Client: A histidine sits on a strand of my target, between two arginines, right where the nanobody docks. The target is protein yippee-like At4g27745 from Andrographis paniculata, possibly just one domain of it.

Target sequence: MDDMAEVSAALPKTRIYSCCNCKNLIAFHNQIIPGDFQGRHGSAFLFSHAMNIRLGRSRHRKLTTGEYILADIYCEDCNSLLGWKFLLAEDDSEKYKEGNFLLDTSKVAEVEDED

Starting nanobody: QVQLQESGGGLVQAGGSLRLSCAASGNISSNNLMGWYRQAPGKERELVASIASRRLTLYADSVKGRFTISRDNAKNTVYLQMNSLKPEDTAVYYCAAGRLPVADGDDGYDEEFDYWGQGTQVTVSS

Here is the predicted structure of the unmutated complex.
Amino acid sequence: MDDMAEVSAALPKTRIYSCCNCKNLIAFHNQIIPGDFQGRHGSAFLFSHAMNIRLGRSRHRKLTTGEYILADIYCEDCNSLLGWKFLLAEDDSEKYKEGNFLLDTSKVAEVEDED
Amino acid sequence: QVQLQESGGGLVQAGGSLRLSCAASGNISSNNLMGWYRQAPGKERELVASIASRRLTLYADSVKGRFTISRDNAKNTVYLQMNSLKPEDTAVYYCAAGRLPVADGDDGYDEEFDYWGQGTQVTVSS
């Protein structure tokens, strides 16, 4: 049996990200927007969609890439702080982030959907 | 140290307009977030509008489409253009200034408005 490591990857299985605290389903791998992003606690993924979340209030924030209006993302079930949603970006080069969900890699974990 | 002076309040009929001004003086060069709050009798002070160091703006839902915040950095002045005024807009309006919060680490705190004006009364008659 040479290399069977890729058999699962060849099947149409859903790769999911779940809340590290309570395992609630938050996002799908295929919704990742490519890039090297930093969140509140280090590396983060930017997703075009997130589910089972609650947004906090809209707030002004400064990041290393400029000024934004953000809303914090909380897990709907356990209220764990997962990241933030970009609402508005000051710089034109950053406007592609608007409407998208930044999730800290320390707060969501990739799991294989067995269903 | 930042000092804020509001002007432009007054009595106006419903449907009318007012323009509030807030002149800032002192050391305002760092993390320059400015905004307007209001407080009606018996209610908590609430954010009306805020503007970051250049042009990003935030509005309370109750004023969207009617109020416009703007700033003139050469004059260190922020403005609130209030159109289509309603009796429920009656309040003391306060100018506020502070640092633009940095989203890092465990910081989930609200905007840090360190400086406040004395307030200007806006009264909207029905």

Consultant: That is target H60, numbering each chain sequentially, without an antibody scheme. Binder L33, S50, L58 and L100 gather around it. CDR2 also meets target E67 and E90, while CDR3 runs along target R59 to K62. Every structure and verdict here is computed, and none is measured. Each round is compared with the baseline, the best design so far.

Client: What does T57Q/G105I do in the first round?

Consultant: The pair is predicted to be tolerated, with no gain, so the baseline stays. Binder position 57 in CDR2 only grazes target H60 and I69 with either side chain. In CDR3, I105 gives up the glycine's backbone hydrogen bond to target R40, which suggests that bond is dispensable.

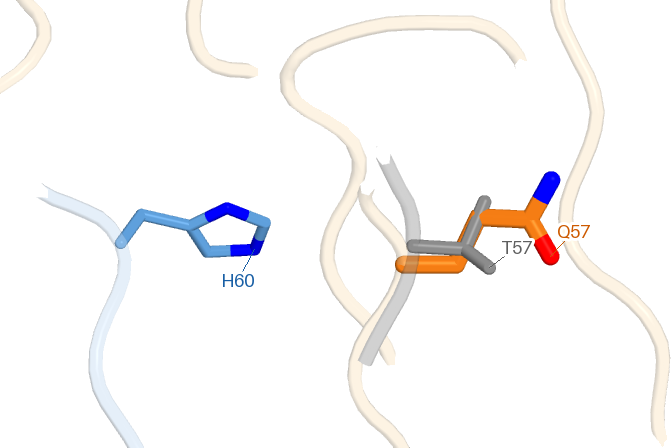
T57Q near target H60, with the old side chain gray, the new one orange and target residues blue. Each close-up shows one of several predicted models, with close polar atoms joined by dashes; only those that persist from model to model count as bonds in the text.

Client: And A52T/G105E?

Consultant: It is superior by the score and becomes the baseline. In CDR2, A52 only brushes target H60 and E67, whereas T52 packs against both and hydrogen-bonds to E67. E105 loses the bond to target R40 and finds no steady partner. Binder R54 gains contact with E67, while R55 and L56 lose some around target A89 and E90. Threonine's methyl and hydroxyl plausibly suit a spot between a ring and a carboxylate, but the gain belongs to the pair.

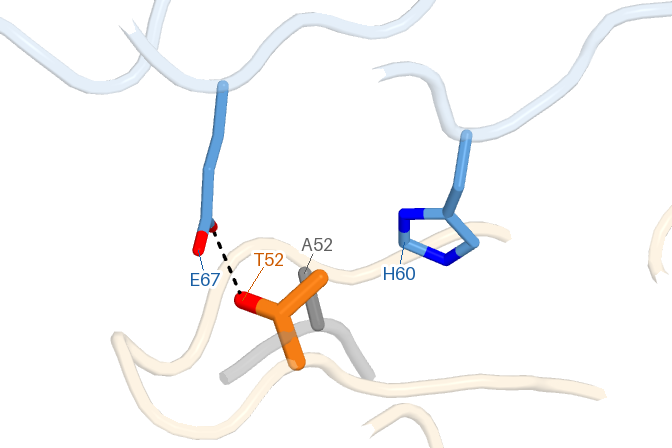
A52T beside target H60 and E67.

Client: What about R54D?

Consultant: That is predicted to be severely damaging. Binder R54, in CDR2, lies against target E67 and E90 and forms a salt bridge with E90. With aspartate, no reliable docking emerges. A negative charge facing two glutamates is a likely cause.

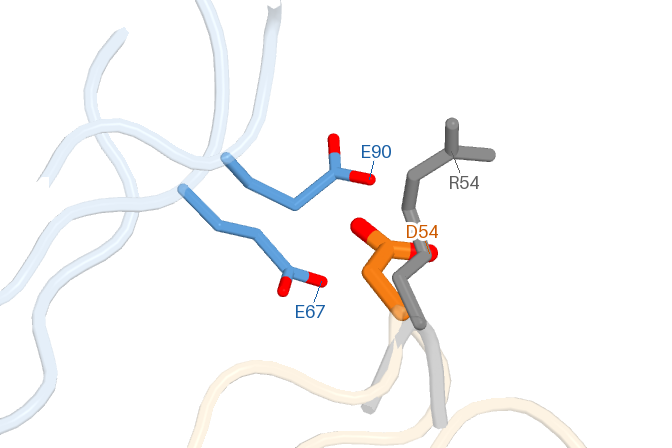
R54D laid onto the baseline's pose, with target E67 and E90.

Client: How does R54Y compare?

Consultant: By the score, it is far inferior to the baseline. Tyrosine still touches target E67 but loses both packing and salt bridge at E90, and binder E111 loses its hydrogen bond to the target H60 backbone. Avoiding repulsion is apparently not enough, and this acidic patch seems to want a positive partner.

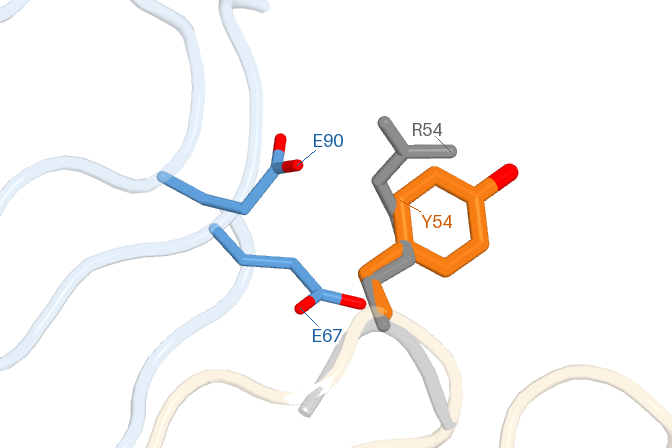
R54Y with target E67 and E90.

Client: And R54E/L58P together?

Consultant: Heavy damage is predicted, and the binder's placement becomes uncertain. The baseline has the R54 salt bridge, plus binder L58 resting on target S58, R59, H60 and I69. Glutamate reverses the charge, and proline may distort the binder's strand, but their effects cannot be separated.

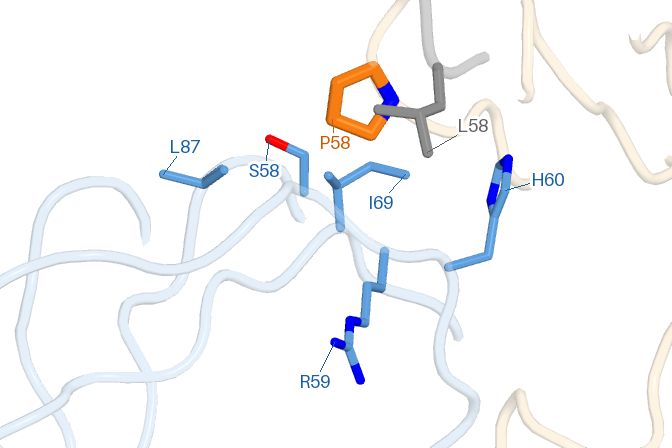
L58P laid onto the baseline's pose, with target S58, R59, H60, I69 and L87.

Client: What happens with T57A?

Consultant: This substitution is predicted to be advantageous and joins the baseline. Threonine and alanine both just skim target H60, I69 and L88, so the contacts do not explain the gain.

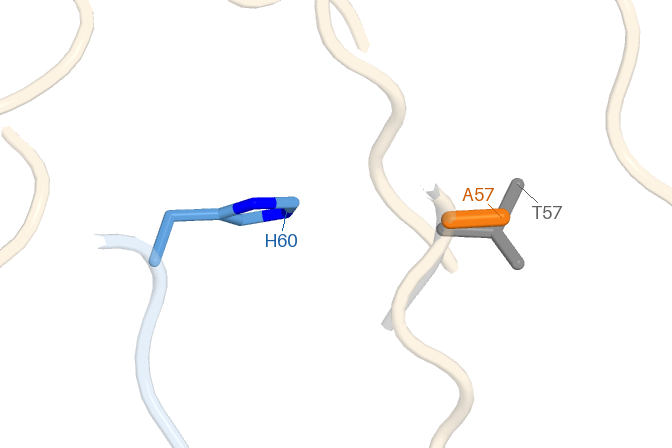
T57A near target H60.

Client: Next, D114N?

Consultant: It comes out level by the score and is not kept. Neither side chain at this CDR3 position holds a steady contact with the target. Binder D110 picks up packing against target R57, to no evident benefit.

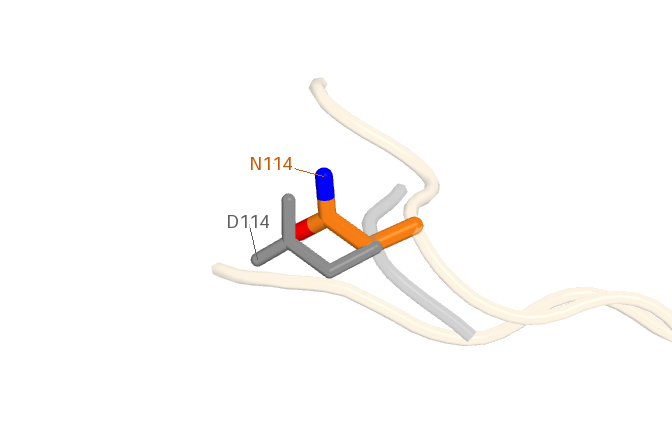
D114N, with no target residue close enough to draw.

Client: How does A103D fare?

Consultant: It is predicted to be tolerated, leaving the baseline unchanged. Binder A103, in CDR3, packs against target R61 and makes a backbone-to-backbone hydrogen bond with K62. Aspartate keeps the bond and loses the packing, while binder D106 gains contact with target R40, perhaps in compensation.

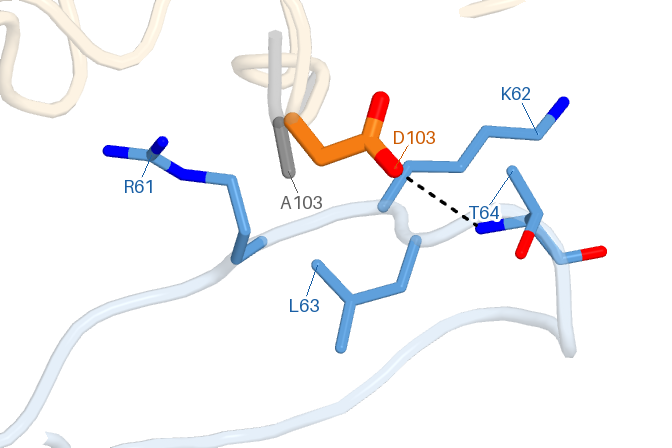
A103D with target R61, K62, L63 and T64.

Client: And L100N?

Consultant: The score puts it far below the baseline. Binder L100, in CDR3, nestles against target H60, K62 and E67, while asparagine keeps no steady contact. Binder T52 also slips off H60 and R54 off E67, and E111 loses a salt bridge to target R57, although R54 gains one to target D91. Leucine probably supplies a nonpolar surface for the ring and the carbon stems of those charged residues, which a polar amide cannot match.

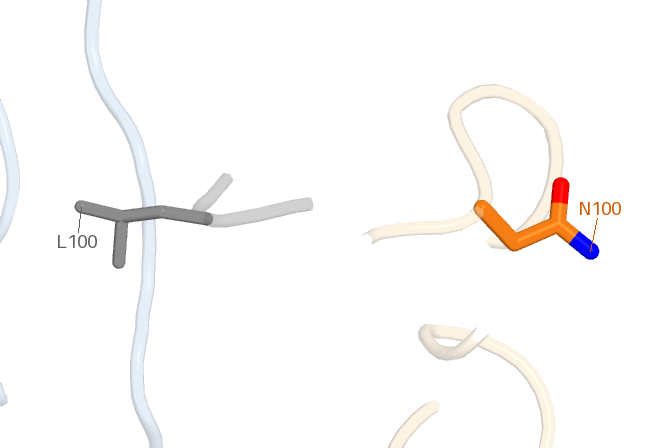
L100N, with the baseline binder laid onto the new pose and no target residue close enough to draw.

Client: What about its neighbor, P101N?

Consultant: That one is inferior by the score. The backbone hydrogen bond to target K62 survives, but proline's packing against target R61 disappears. A ring seems a better partner for that arginine than a small amide.

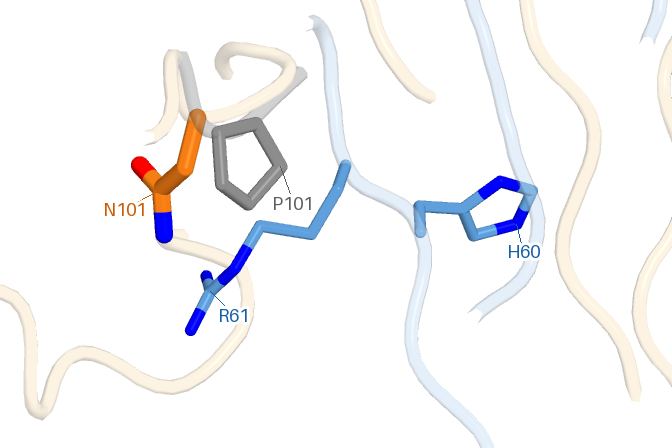
P101N beside target H60 and R61.

Client: What comes of S50N/T52R?

Consultant: The combination is predicted to be highly damaging. N50, at the edge of CDR2, still hydrogen-bonds to target H60. R52 trades threonine's hydrogen bond to target E67 for a salt bridge but leaves H60. Binder R54 stops packing on E67 and E90, and L58 on target R59, while binder S53 and R55 gain bonds to E90. The larger side chains may shift the loop, though neither can be blamed alone. A new salt bridge is no guarantee of improvement.

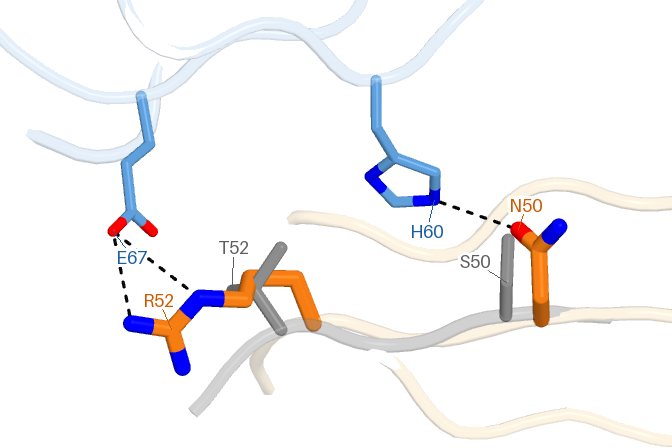
S50N/T52R with target H60 and E67.

Client: And I51S?

Consultant: It proves far inferior by the score. Binder position 51 hardly reaches target H60 with either residue, so direct contact explains little. Binder R54 comes off target E67 and gains a salt bridge to D91, and binder R55 gains hydrogen bonds to E90. This isoleucine usually points into a nanobody's core, so serine may weaken the support under CDR2.

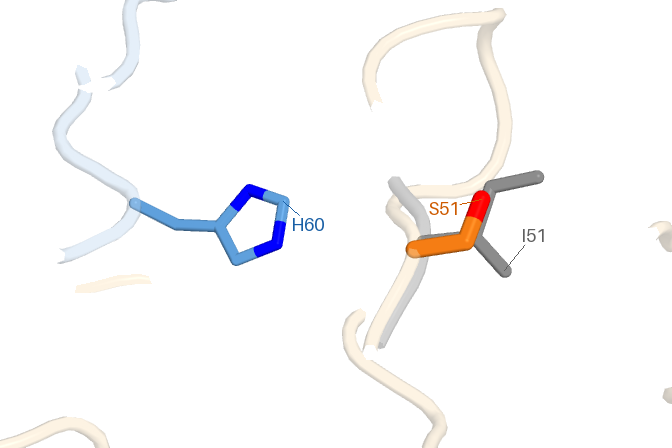
I51S near target H60.

Client: What does V102W do?

Consultant: It is predicted to be advantageous, and it is carried forward. Valine at this CDR3 position scarcely meets target R61 and K62, whereas tryptophan lies across K62, L63 and T64. Binder A103 gains packing on L63 too, though L58 loses target R59. The broad indole probably covers surface that valine cannot reach.

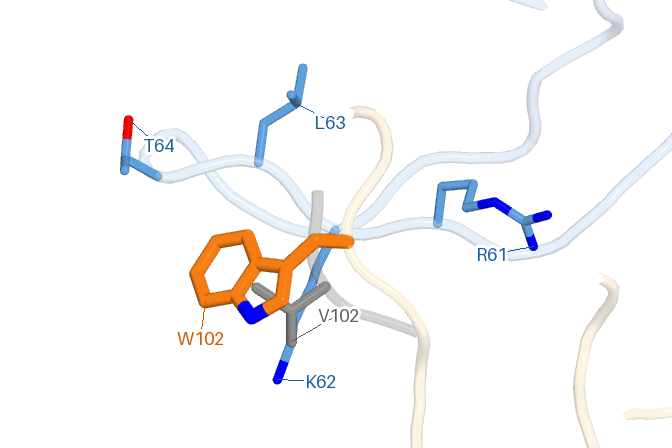
V102W with target R61, K62, L63 and T64.

Client: And P101F on that baseline?

Consultant: The score is essentially unchanged, so proline stays. Phenylalanine preserves both the packing on target R61 and the backbone bond to K62. Proline's rigidity therefore seems unnecessary.

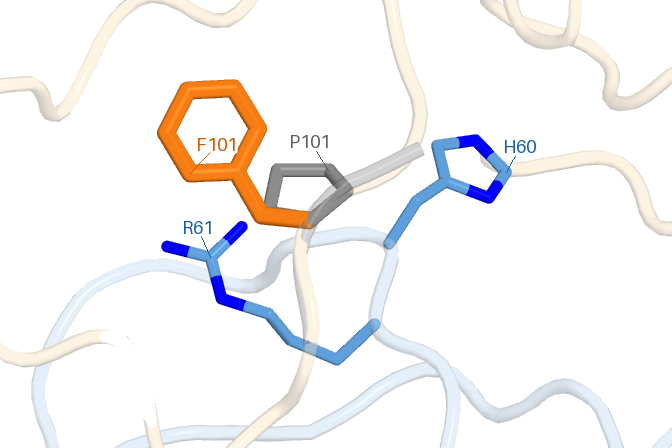
P101F beside target H60 and R61.

Client: What about A103D now that W102 is present?

Consultant: This time it is predicted to be damaging. Alanine now packs against target R61, L63 and W84. Aspartate keeps L63 and the K62 backbone bond but loses the other two, despite new packing of binder L58 on target R59 and D110 on target R57. With W102 alongside, the spot may be snugger and less welcoming to a carboxylate. A verdict on one baseline need not hold on another.

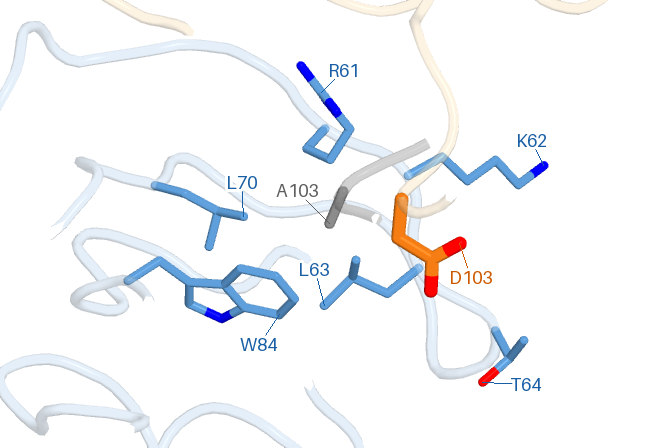
A103D with target R61, K62, L63, T64, L70 and W84.

Client: And E105Q?

Consultant: It is predicted to be tolerated and is not adopted. Neither residue holds on to the target, so the charge at binder position 105 appears to matter little.

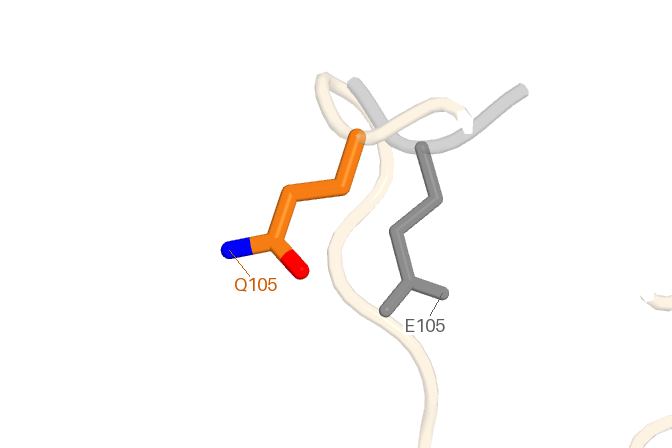
E105Q, with no target residue close enough to draw.

Client: How about P101W?

Consultant: By the score, it roughly ties with the baseline, which stands. Tryptophan keeps the packing on target R61 and the backbone bond to K62, while binder D106 comes near the like-charged target D72. All three rings tried here maintain the R61 contact, and extra bulk adds nothing evident.

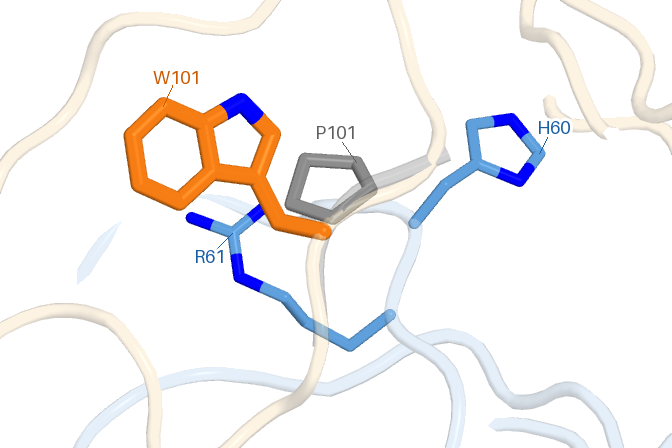
P101W beside target H60 and R61.

Client: And A103N?

Consultant: That substitution is inferior by the score and is set aside. Asparagine retains alanine's contacts with target R61, L63 and W84 and the K62 backbone bond, so lost contacts cannot account for it. Since both aspartate and asparagine fall short beside W102, size or polarity is a likelier problem than charge alone.

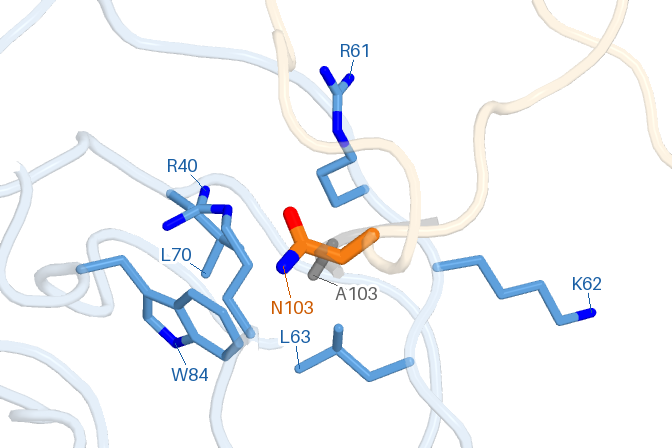
A103N with target R40, R61, K62, L63, L70 and W84.

Client: Which design is best overall?

Consultant: The one carrying A52T/T57A/V102W/G105E. It is far superior to the start by the score, and its interface is confidently predicted, though real binding is unknown.

Final nanobody: QVQLQESGGGLVQAGGSLRLSCAASGNISSNNLMGWYRQAPGKERELVASITSRRLALYADSVKGRFTISRDNAKNTVYLQMNSLKPEDTAVYYCAAGRLPWADEDDGYDEEFDYWGQGTQVTVSS

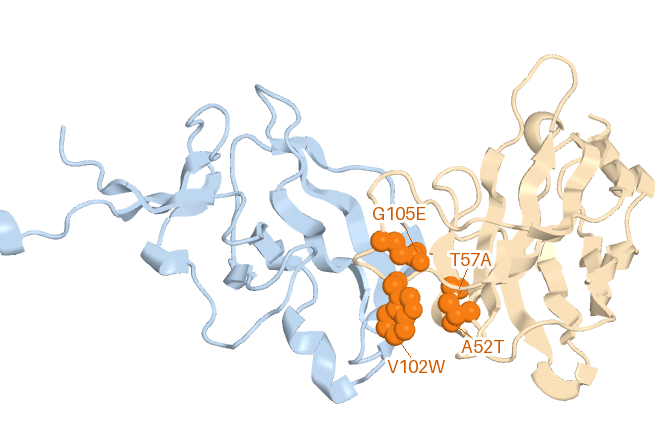
The final complex, with the target pale blue, the binder pale orange and the side chains that differ from the start as orange spheres.

Client: So what does this target want from a binder?

Consultant: The predictions favor enclosing target H60 with binder leucines 33, 58 and 100, plus the small hydroxyl-bearing S50 and T52, the latter also bonding to target E67. They favor arginine at binder 54 against target E67 and E90, isoleucine at 51 and alanine at 57. Along target R61 to T64, they favor a ring at binder 101, tryptophan at 102 and alanine at 103, with the backbones of 101 and 103 bonded to target K62. Binder positions 105 and 114 look permissive.

The predictions argue against an acidic residue or tyrosine at binder 54, serine at 51, asparagine at 100 or 101, the larger N50/R52 pair, and aspartate or asparagine at 103 once W102 is in place.